A tryptophan, flanked by two valines, sits in a loop of our target, a Post-SET domain-containing protein from Actinomycetota. What would you place against the surface around it?

Target sequence: MSNDVSELQERAGENESRYRNLNERMEPHNAVHVWVDPPMPDWVCECASTECMNPVRLTLAEYEAVRAEATHFFVVPGDDHLSLAVEHVIERHERYWVVQKIGEAAEVSEELDPRS

Starting minibinder, 77 residues: QPLSQAEIVRRFRRAMREAARAARELERAGKEDPESRAYLSMALYAEAIYERSGGRPPLEALERAERARRELRRLAQ

Predicted structure:
Amino acid sequence: MSNDVSELQERAGENESRYRNLNERMEPHNAVHVWVDPPMPDWVCECASTECMNPVRLTLAEYEAVRAEATHFFVVPGDDHLSLAVEHVIERHERYWVVQKIGEAAEVSEELDPRS
Amino acid sequence: QPLSQAEIVRRFRRAMREAARAARELERAGKEDPESRAYLSMALYAEAIYERSGGRPPLEALERAERARRELRRLAQ
Repeated sequence: MSNDVSELQERAGENESRYRNLNERMEPHNAVHVWVDPPMPDWVCECASTECMNPVRLTLAEYEAVRAEATHFFVVPGDDHLSLAVEHVIERHERYWVVQKIGEAAEVSEELDPRS
Repeated sequence: QPLSQAEIVRRFRRAMREAARAARELERAGKEDPESRAYLSMALYAEAIYERSGGRPPLEALERAERARRELRRLAQ
């Protein structure tokens, strides 16, 4: 029947897509040019962990660059925010890493992309 | 001492309602500006953490919601 890797990839894509949806709700309000406090908006970490409460700081331009590809997500830097069975790191910045979903996780992420 | 989860939820919900009310007052008065948008963003982040936690917001989410409420009300004056 369905293998464990396939189910893991599906769940990971669903979780990260949920967190992307939360960030998409914030995007119109984070589009301001002046930040009083905080000096840069906090975004929800898009890792697959349901226990992650760590904010990720991106400028609006950085956020929009990630959203340009349906399979790209951002996380707090660190291996504990990765699920290497379903993604690989494609960019490493000081404040965030960009991951790209692979396999079925990528397909789920594309299906659930609110911008498509 | 530590707030109970029920008290955190009650204060969080109250803070979010008051922040939303203040944000609407700013909008209706034509007083929205980058500062009010930043505090509204802070409130939305707190809501996202509430949702991620499954309705059990951590103290940090409450603190952010209450900060956003205070600052939006100040700006709405």

Every structure and every verdict on binding here comes from computation, with nothing measured. Each mutant is made from, and compared with, the best design so far, the incumbent. Residues belong to the binder unless marked as the target's.

## Mutant 1

Can we order A61->V without worrying about losing binding?

Prediction: Yes, binding should hold about steady. Neither this helix 3 mutant nor the starting design docks reliably, so we have no contacts to interpret. The start remains the incumbent.

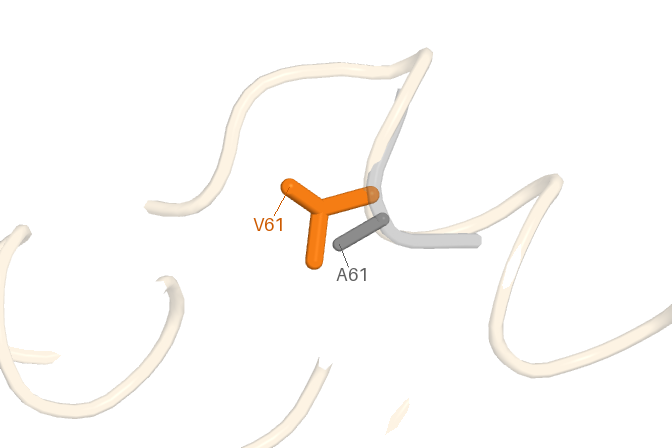
A61->V, with the old side chain gray and the new orange; target residues, blue in close-ups, are too distant to be drawn here. Dashes in these pictures mark polar contacts in a single prediction; the description keeps to bonds found in a majority of the models.

## Mutant 2

How do S41->T and Y45->F together alter the interaction with the target?

Prediction: The modelled interaction is diminished. Helix 2 gains a methyl at 41 and loses a hydroxyl at 45, but without a dependable pose we cannot say which matters.

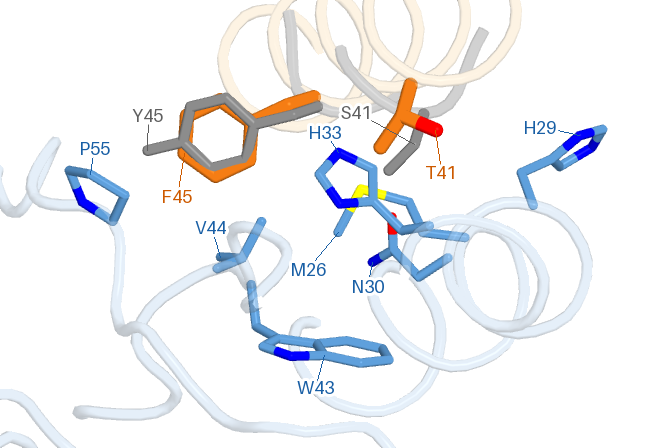
Y45->F and S41->T, with target M26, H29, N30, W43 and P55.

## Mutant 3

Does I49->T with R64->W weaken or strengthen the predicted grip?

Prediction: It should weaken it. Helix 2 gets a smaller, polar side chain, and helix 3 trades a charge for an aromatic ring. The placement stays uncertain, leaving the loss unexplained.

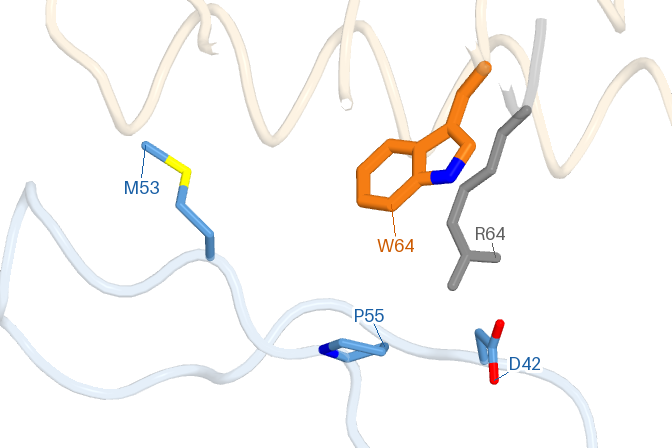
R64->W, with target D42, M53 and P55.

## Mutant 4

Can we make Y45->N without sacrificing binding?

Prediction: No, binding likely drops. A small amide replaces a large ring on helix 2. Perhaps the position prefers a hydrophobic side chain, though no trustworthy contacts confirm it.

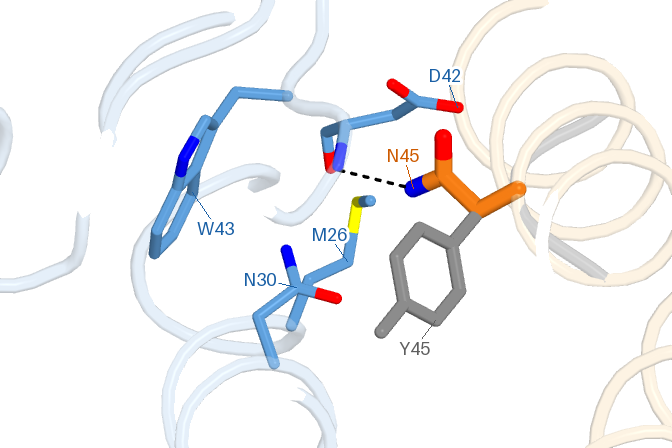
Y45->N, with the old binder laid onto the new pose beside target M26, N30, D42 and W43.

## Mutant 5

What does Y45->E do to the interaction?

Prediction: It is expected to diminish, again with no reliable pose. An acid, like the amide, falls short of tyrosine, which fits the same tentative reading.

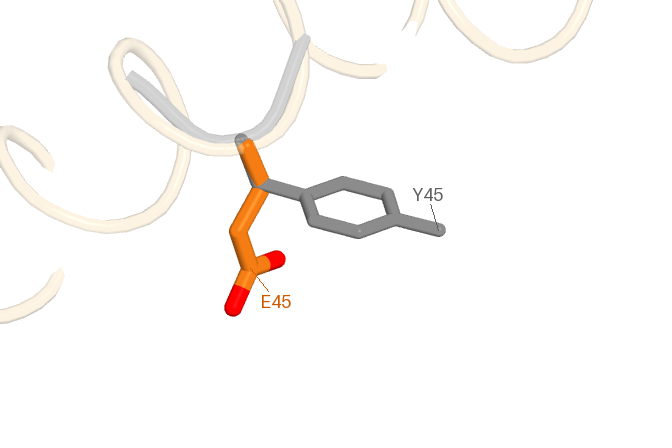
Y45->E, with the old binder laid onto the new pose and no target residue near enough to draw.

## Mutant 6

Would you expect A38->E, Y45->H and A48->T to loosen or tighten the grip?

Prediction: They should loosen it. All three make helix 2 more polar, but the docking is too uncertain to supply a reason.

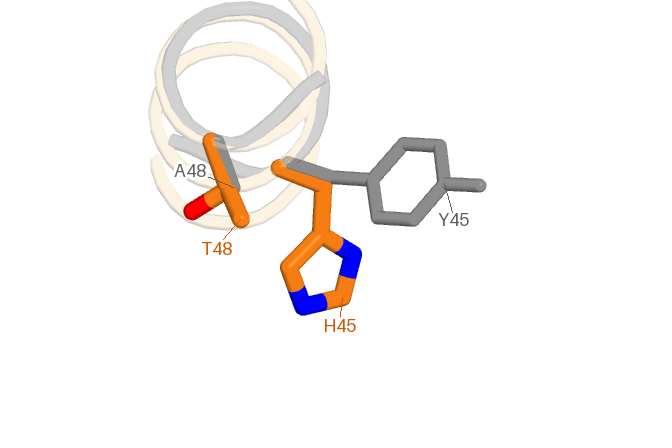
Y45->H and A48->T, with the old binder laid onto the new pose and no target residue in range.

## Mutant 7

Is R52->M safe to order, as far as binding goes?

Prediction: No, binding is expected to fall. Methionine removes a positive charge and hydrogen-bond donors from helix 2, although neither model tells us reliably what they might touch.

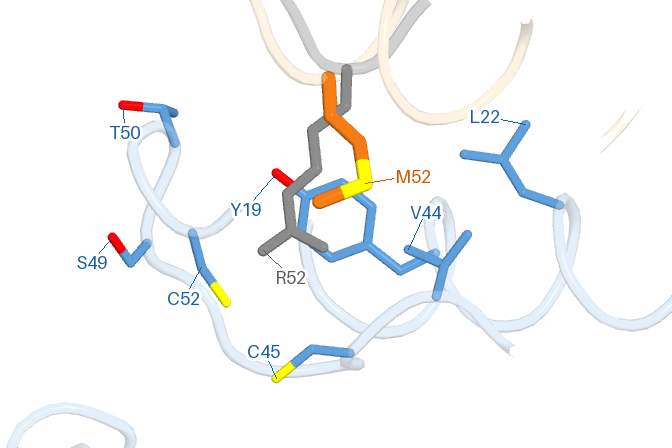
R52->M, with target Y19, L22, C45, S49 and C52.

## Mutant 8

How does A38->F change the interaction?

Prediction: It leaves the computed interaction essentially unaltered. The added ring on helix 2 does not settle the pose, and the starting design is still the incumbent.

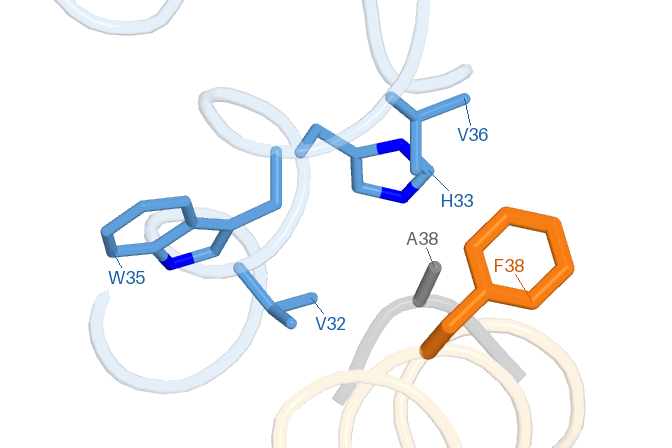
A38->F, with target V32, H33, W35 and V36.

## Mutant 9

Could you tell me whether R37->Q weakens or strengthens the predicted grip?

Prediction: It should strengthen it, and this mutant becomes the incumbent. The binder now docks convincingly, with Q37 on helix 2 hydrogen-bonding to target H29 and resting against target V32. A shorter, neutral amide plausibly suits this partly hydrophobic spot better than arginine does.

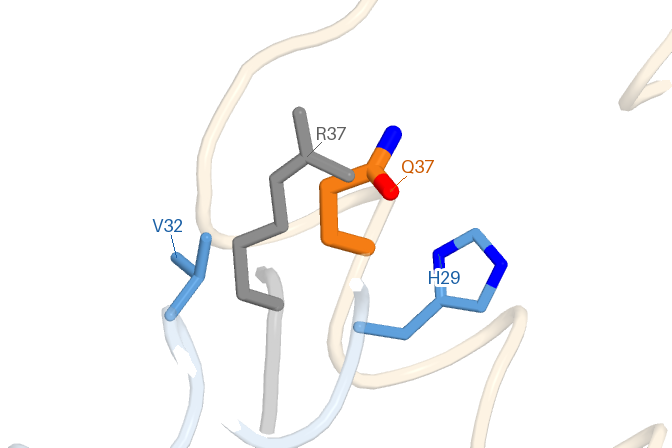
R37->Q, with target H29 and V32.

## Mutant 10

Can we order A38->R, Y45->L and R52->K together without losing binding?

Prediction: Yes, binding should improve, and all three helix 2 mutations carry forward.

A38 lies against target H33, whereas R38 only grazes target H33 and V36. L45 keeps tyrosine's contacts with target M26 and W43, exchanging target V44 and P55 for D42. R52 touches target Y19 and C52 and hydrogen-bonds to the target backbone at C45, C47, S49 and C52. K52 retains the bonds to target C45 and C52 while lying along target Y19, V44 and M53.

Salt bridges from E47 to target R25 and from R64 to target D42 disappear. These contacts do not readily explain the gain, and no single mutation can claim it.

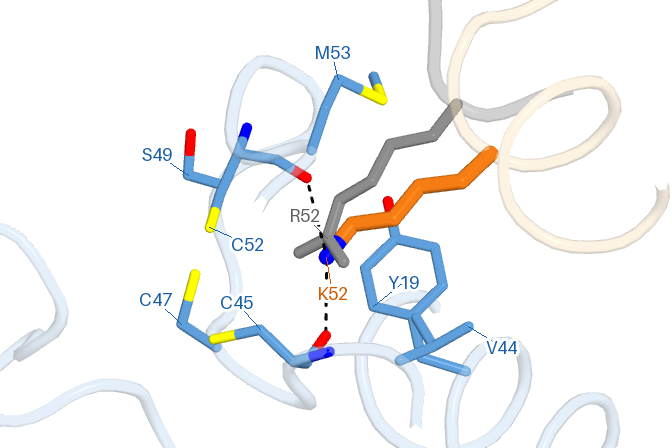
R52->K, with target Y19, V44, C45, C52 and M53.

## Mutant 11

How does K52->Y alter the interaction?

Prediction: The modelled interaction is greatly diminished. Lysine's packing and backbone bonds give way to an uncertain pose. A rigid ring probably cannot stand in for a flexible chain whose charged tip reaches the target's backbone carbonyls.

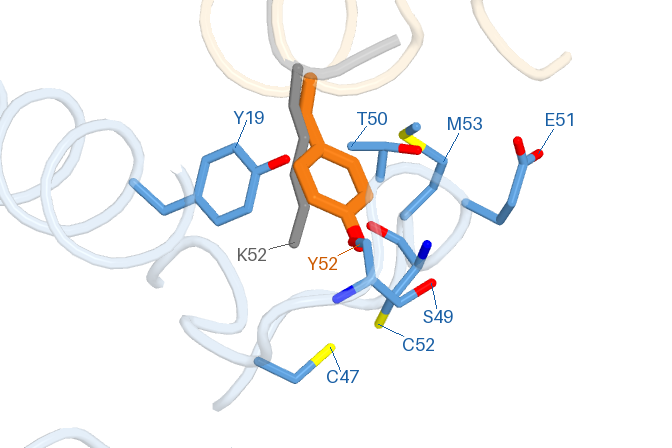
K52->Y, laid onto the earlier pose beside target Y19, S49, T50 and C52.

## Mutant 12

Does A48->E tighten or loosen the predicted hold?

Prediction: It should loosen it sharply. A48 on helix 2 sits against target L22, and the mutant no longer docks reliably. Glutamate brings bulk and charge to a hydrophobic contact, and either could be responsible.

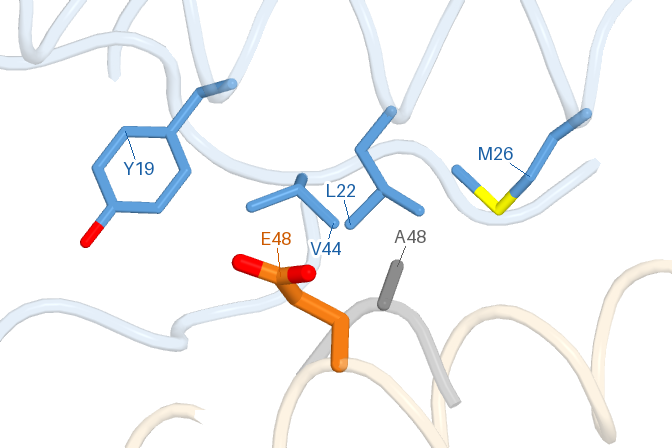
A48->E, with target Y19, L22, M26 and V44.

## Mutant 13

Can we choose A48->I and keep our binding?

Prediction: No, binding is expected to drop steeply. Replacing the alanine beside target L22 again leaves no credible pose. Since isoleucine is hydrophobic, lack of room is the simplest inference covering both mutations.

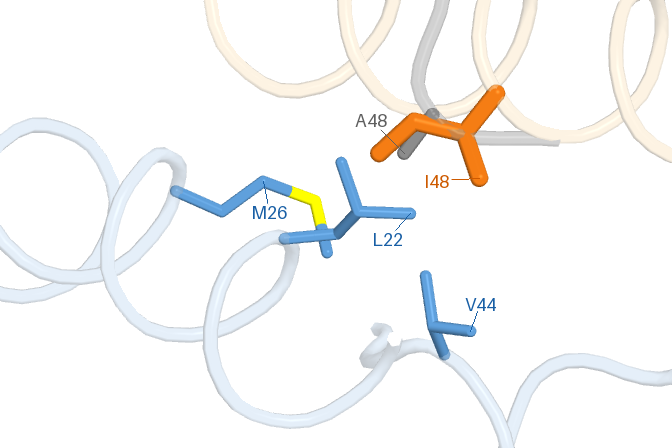
A48->I, with target L22, M26 and V44.

## Mutant 14

What does S41->T alone do to the interaction?

Prediction: The computed interaction is diminished. S41 on helix 2 hydrogen-bonds to target N30, while T41 merely brushes target M26, H29 and N30. K52 also shifts its packing from target V44 to C52. Threonine's branch may fit poorly here, and it generally favors helices less.

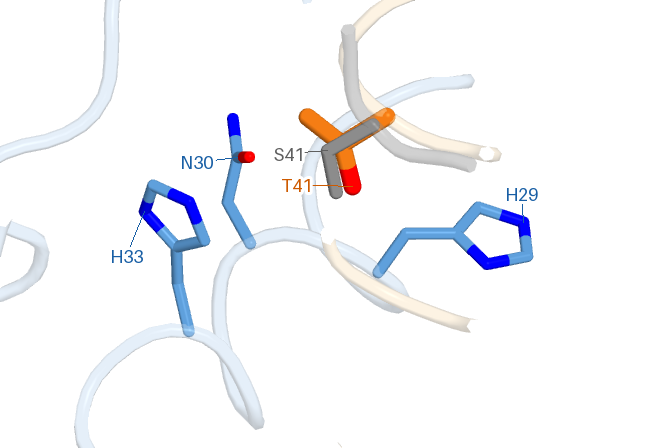
S41->T, with target H29, N30 and H33.

## Mutant 15

Would you expect L44->R to weaken or strengthen the grip?

Prediction: It should strengthen it, giving a new incumbent. R44 on helix 2 preserves leucine's packing against target M26 and H29 and adds a hydrogen bond to that histidine. Its hydrocarbon stem seems to do leucine's job while its tip contributes something new. The bond from S41 to target N30 is lost, so that loss alone may not explain the threonine result.

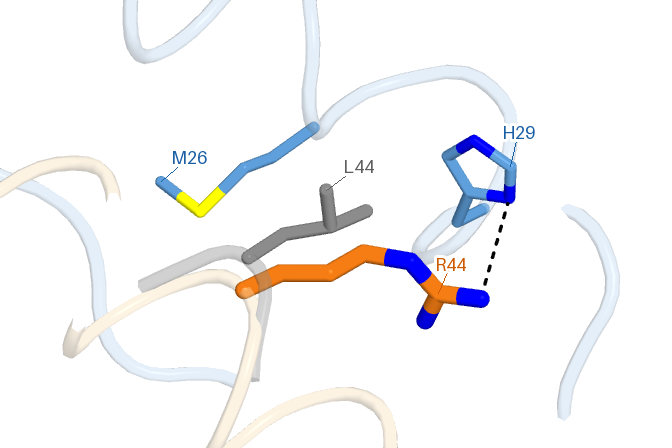
L44->R, with target M26 and H29.

## Mutant 16

Can we order I49->L with A61->V without risking binding?

Prediction: Yes, binding should improve greatly, and both join the incumbent. On helix 2, I49 touches target M53, while L49 reaches target V44 too. On helix 3, A61 has no lasting contact, but V61 meets target M53.

Elsewhere, Q37 moves from target H33 to V34. K52 leaves target V44, touches target T50 and bonds to the backbone of target S49.

The pair may enclose the target methionine more snugly. A61->V made little difference in the poorly docked starting design, but that does not tell us how to divide the credit here.

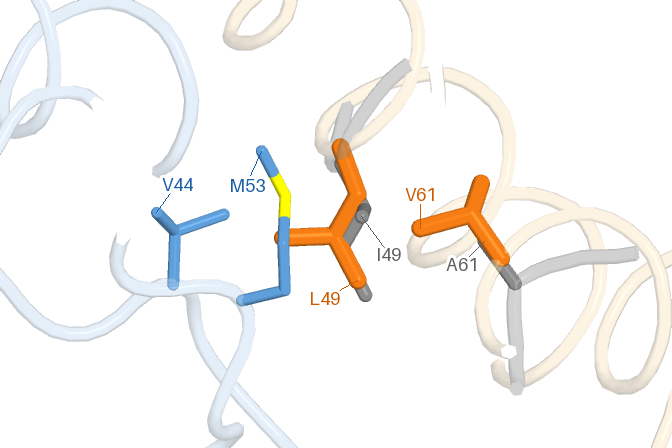
I49->L and A61->V, with target V44 and M53.

## Mutant 17

How do L45->F and L49->Y alter the interaction?

Prediction: The modelled interaction is much diminished. Like the leucines, F45 contacts target D42, W43 and P55, and Y49 contacts target V44 and M53. Y49 even adds hydrogen bonds to the backbone of target C45 and N54. However, Q37 slips from target V34 back to H33, and R64 loses target P55. The rings may displace the binder, but the contacts hardly explain so large a loss.

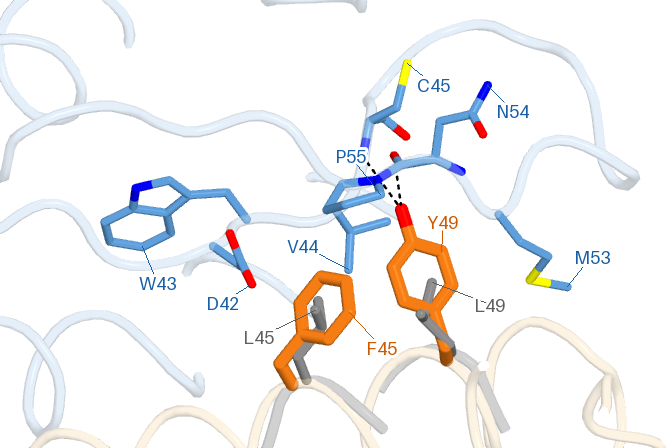
L45->F and L49->Y, with target D42, W43, V44, M53 and P55.

## Mutant 18

Do L45->R, K52->R and V61->M strengthen or weaken the predicted grip?

Prediction: They should weaken it severely, so the incumbent stays. Beforehand, L45 touches target D42, W43 and P55, K52 bonds to the backbone of target S49 and C52, and V61 meets target M53. Afterwards, no placement is dependable. Charge at 45 is a reasonable suspect, since R52 has docked before, but the mutations are not tested separately.

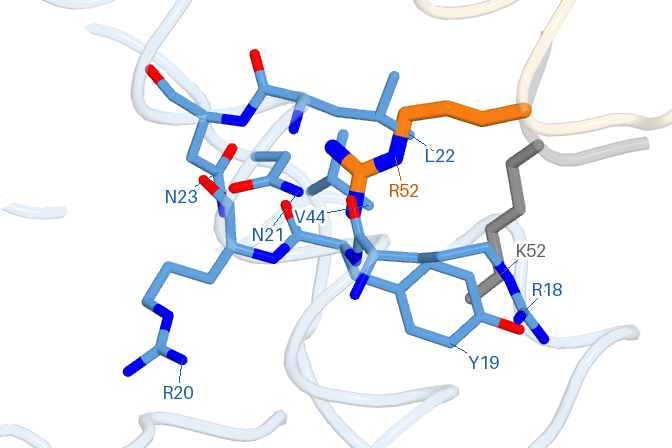
K52->R, laid onto the earlier pose beside target R18, Y19, L22 and V44.

## What does this target want?

The best design carries R37->Q, A38->R, L44->R, Y45->L, I49->L, R52->K and A61->V, and is predicted to bind far better than the start.

Final sequence: QPLSQAEIVRRFRRAMREAARAARELERAGKEDPESQRYLSMARLAEALYEKSGGRPPLEVLERAERARRELRRLAQ

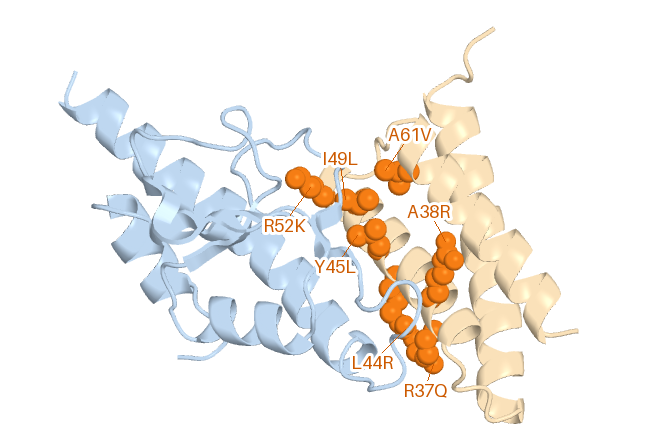
The final complex, with the target pale blue, the binder pale orange and side chains that differ from the start as orange spheres.

The predictions favor an interface carried by helix 2, with medium-sized aliphatic side chains at its center. L45 lies against target D42, W43 and P55, and L49 against target V44 and M53. P58 in the loop and V61 on helix 3 also meet that methionine, while R64 touches target P55.

Around this center, the models favor flexible side chains with polar tips: glutamine at 37 by target V34, arginine at 44 across target M26 and H29, and lysine at 52, which lies along target Y19 and T50 and bonds to the backbone of target S49 and C52. E51, never varied, forms a salt bridge with target R25, and P34 and R38 rest on the target loop from V34 to P38.

Finally, the predictions favor keeping serine at 41, against target W35, and alanine at 48, now against target M26. They argue against extra bulk at either position, against polar or charged replacements at 45, against aromatic rings at 45 and 49 together, and against giving up the flexible, positive side chain at 52.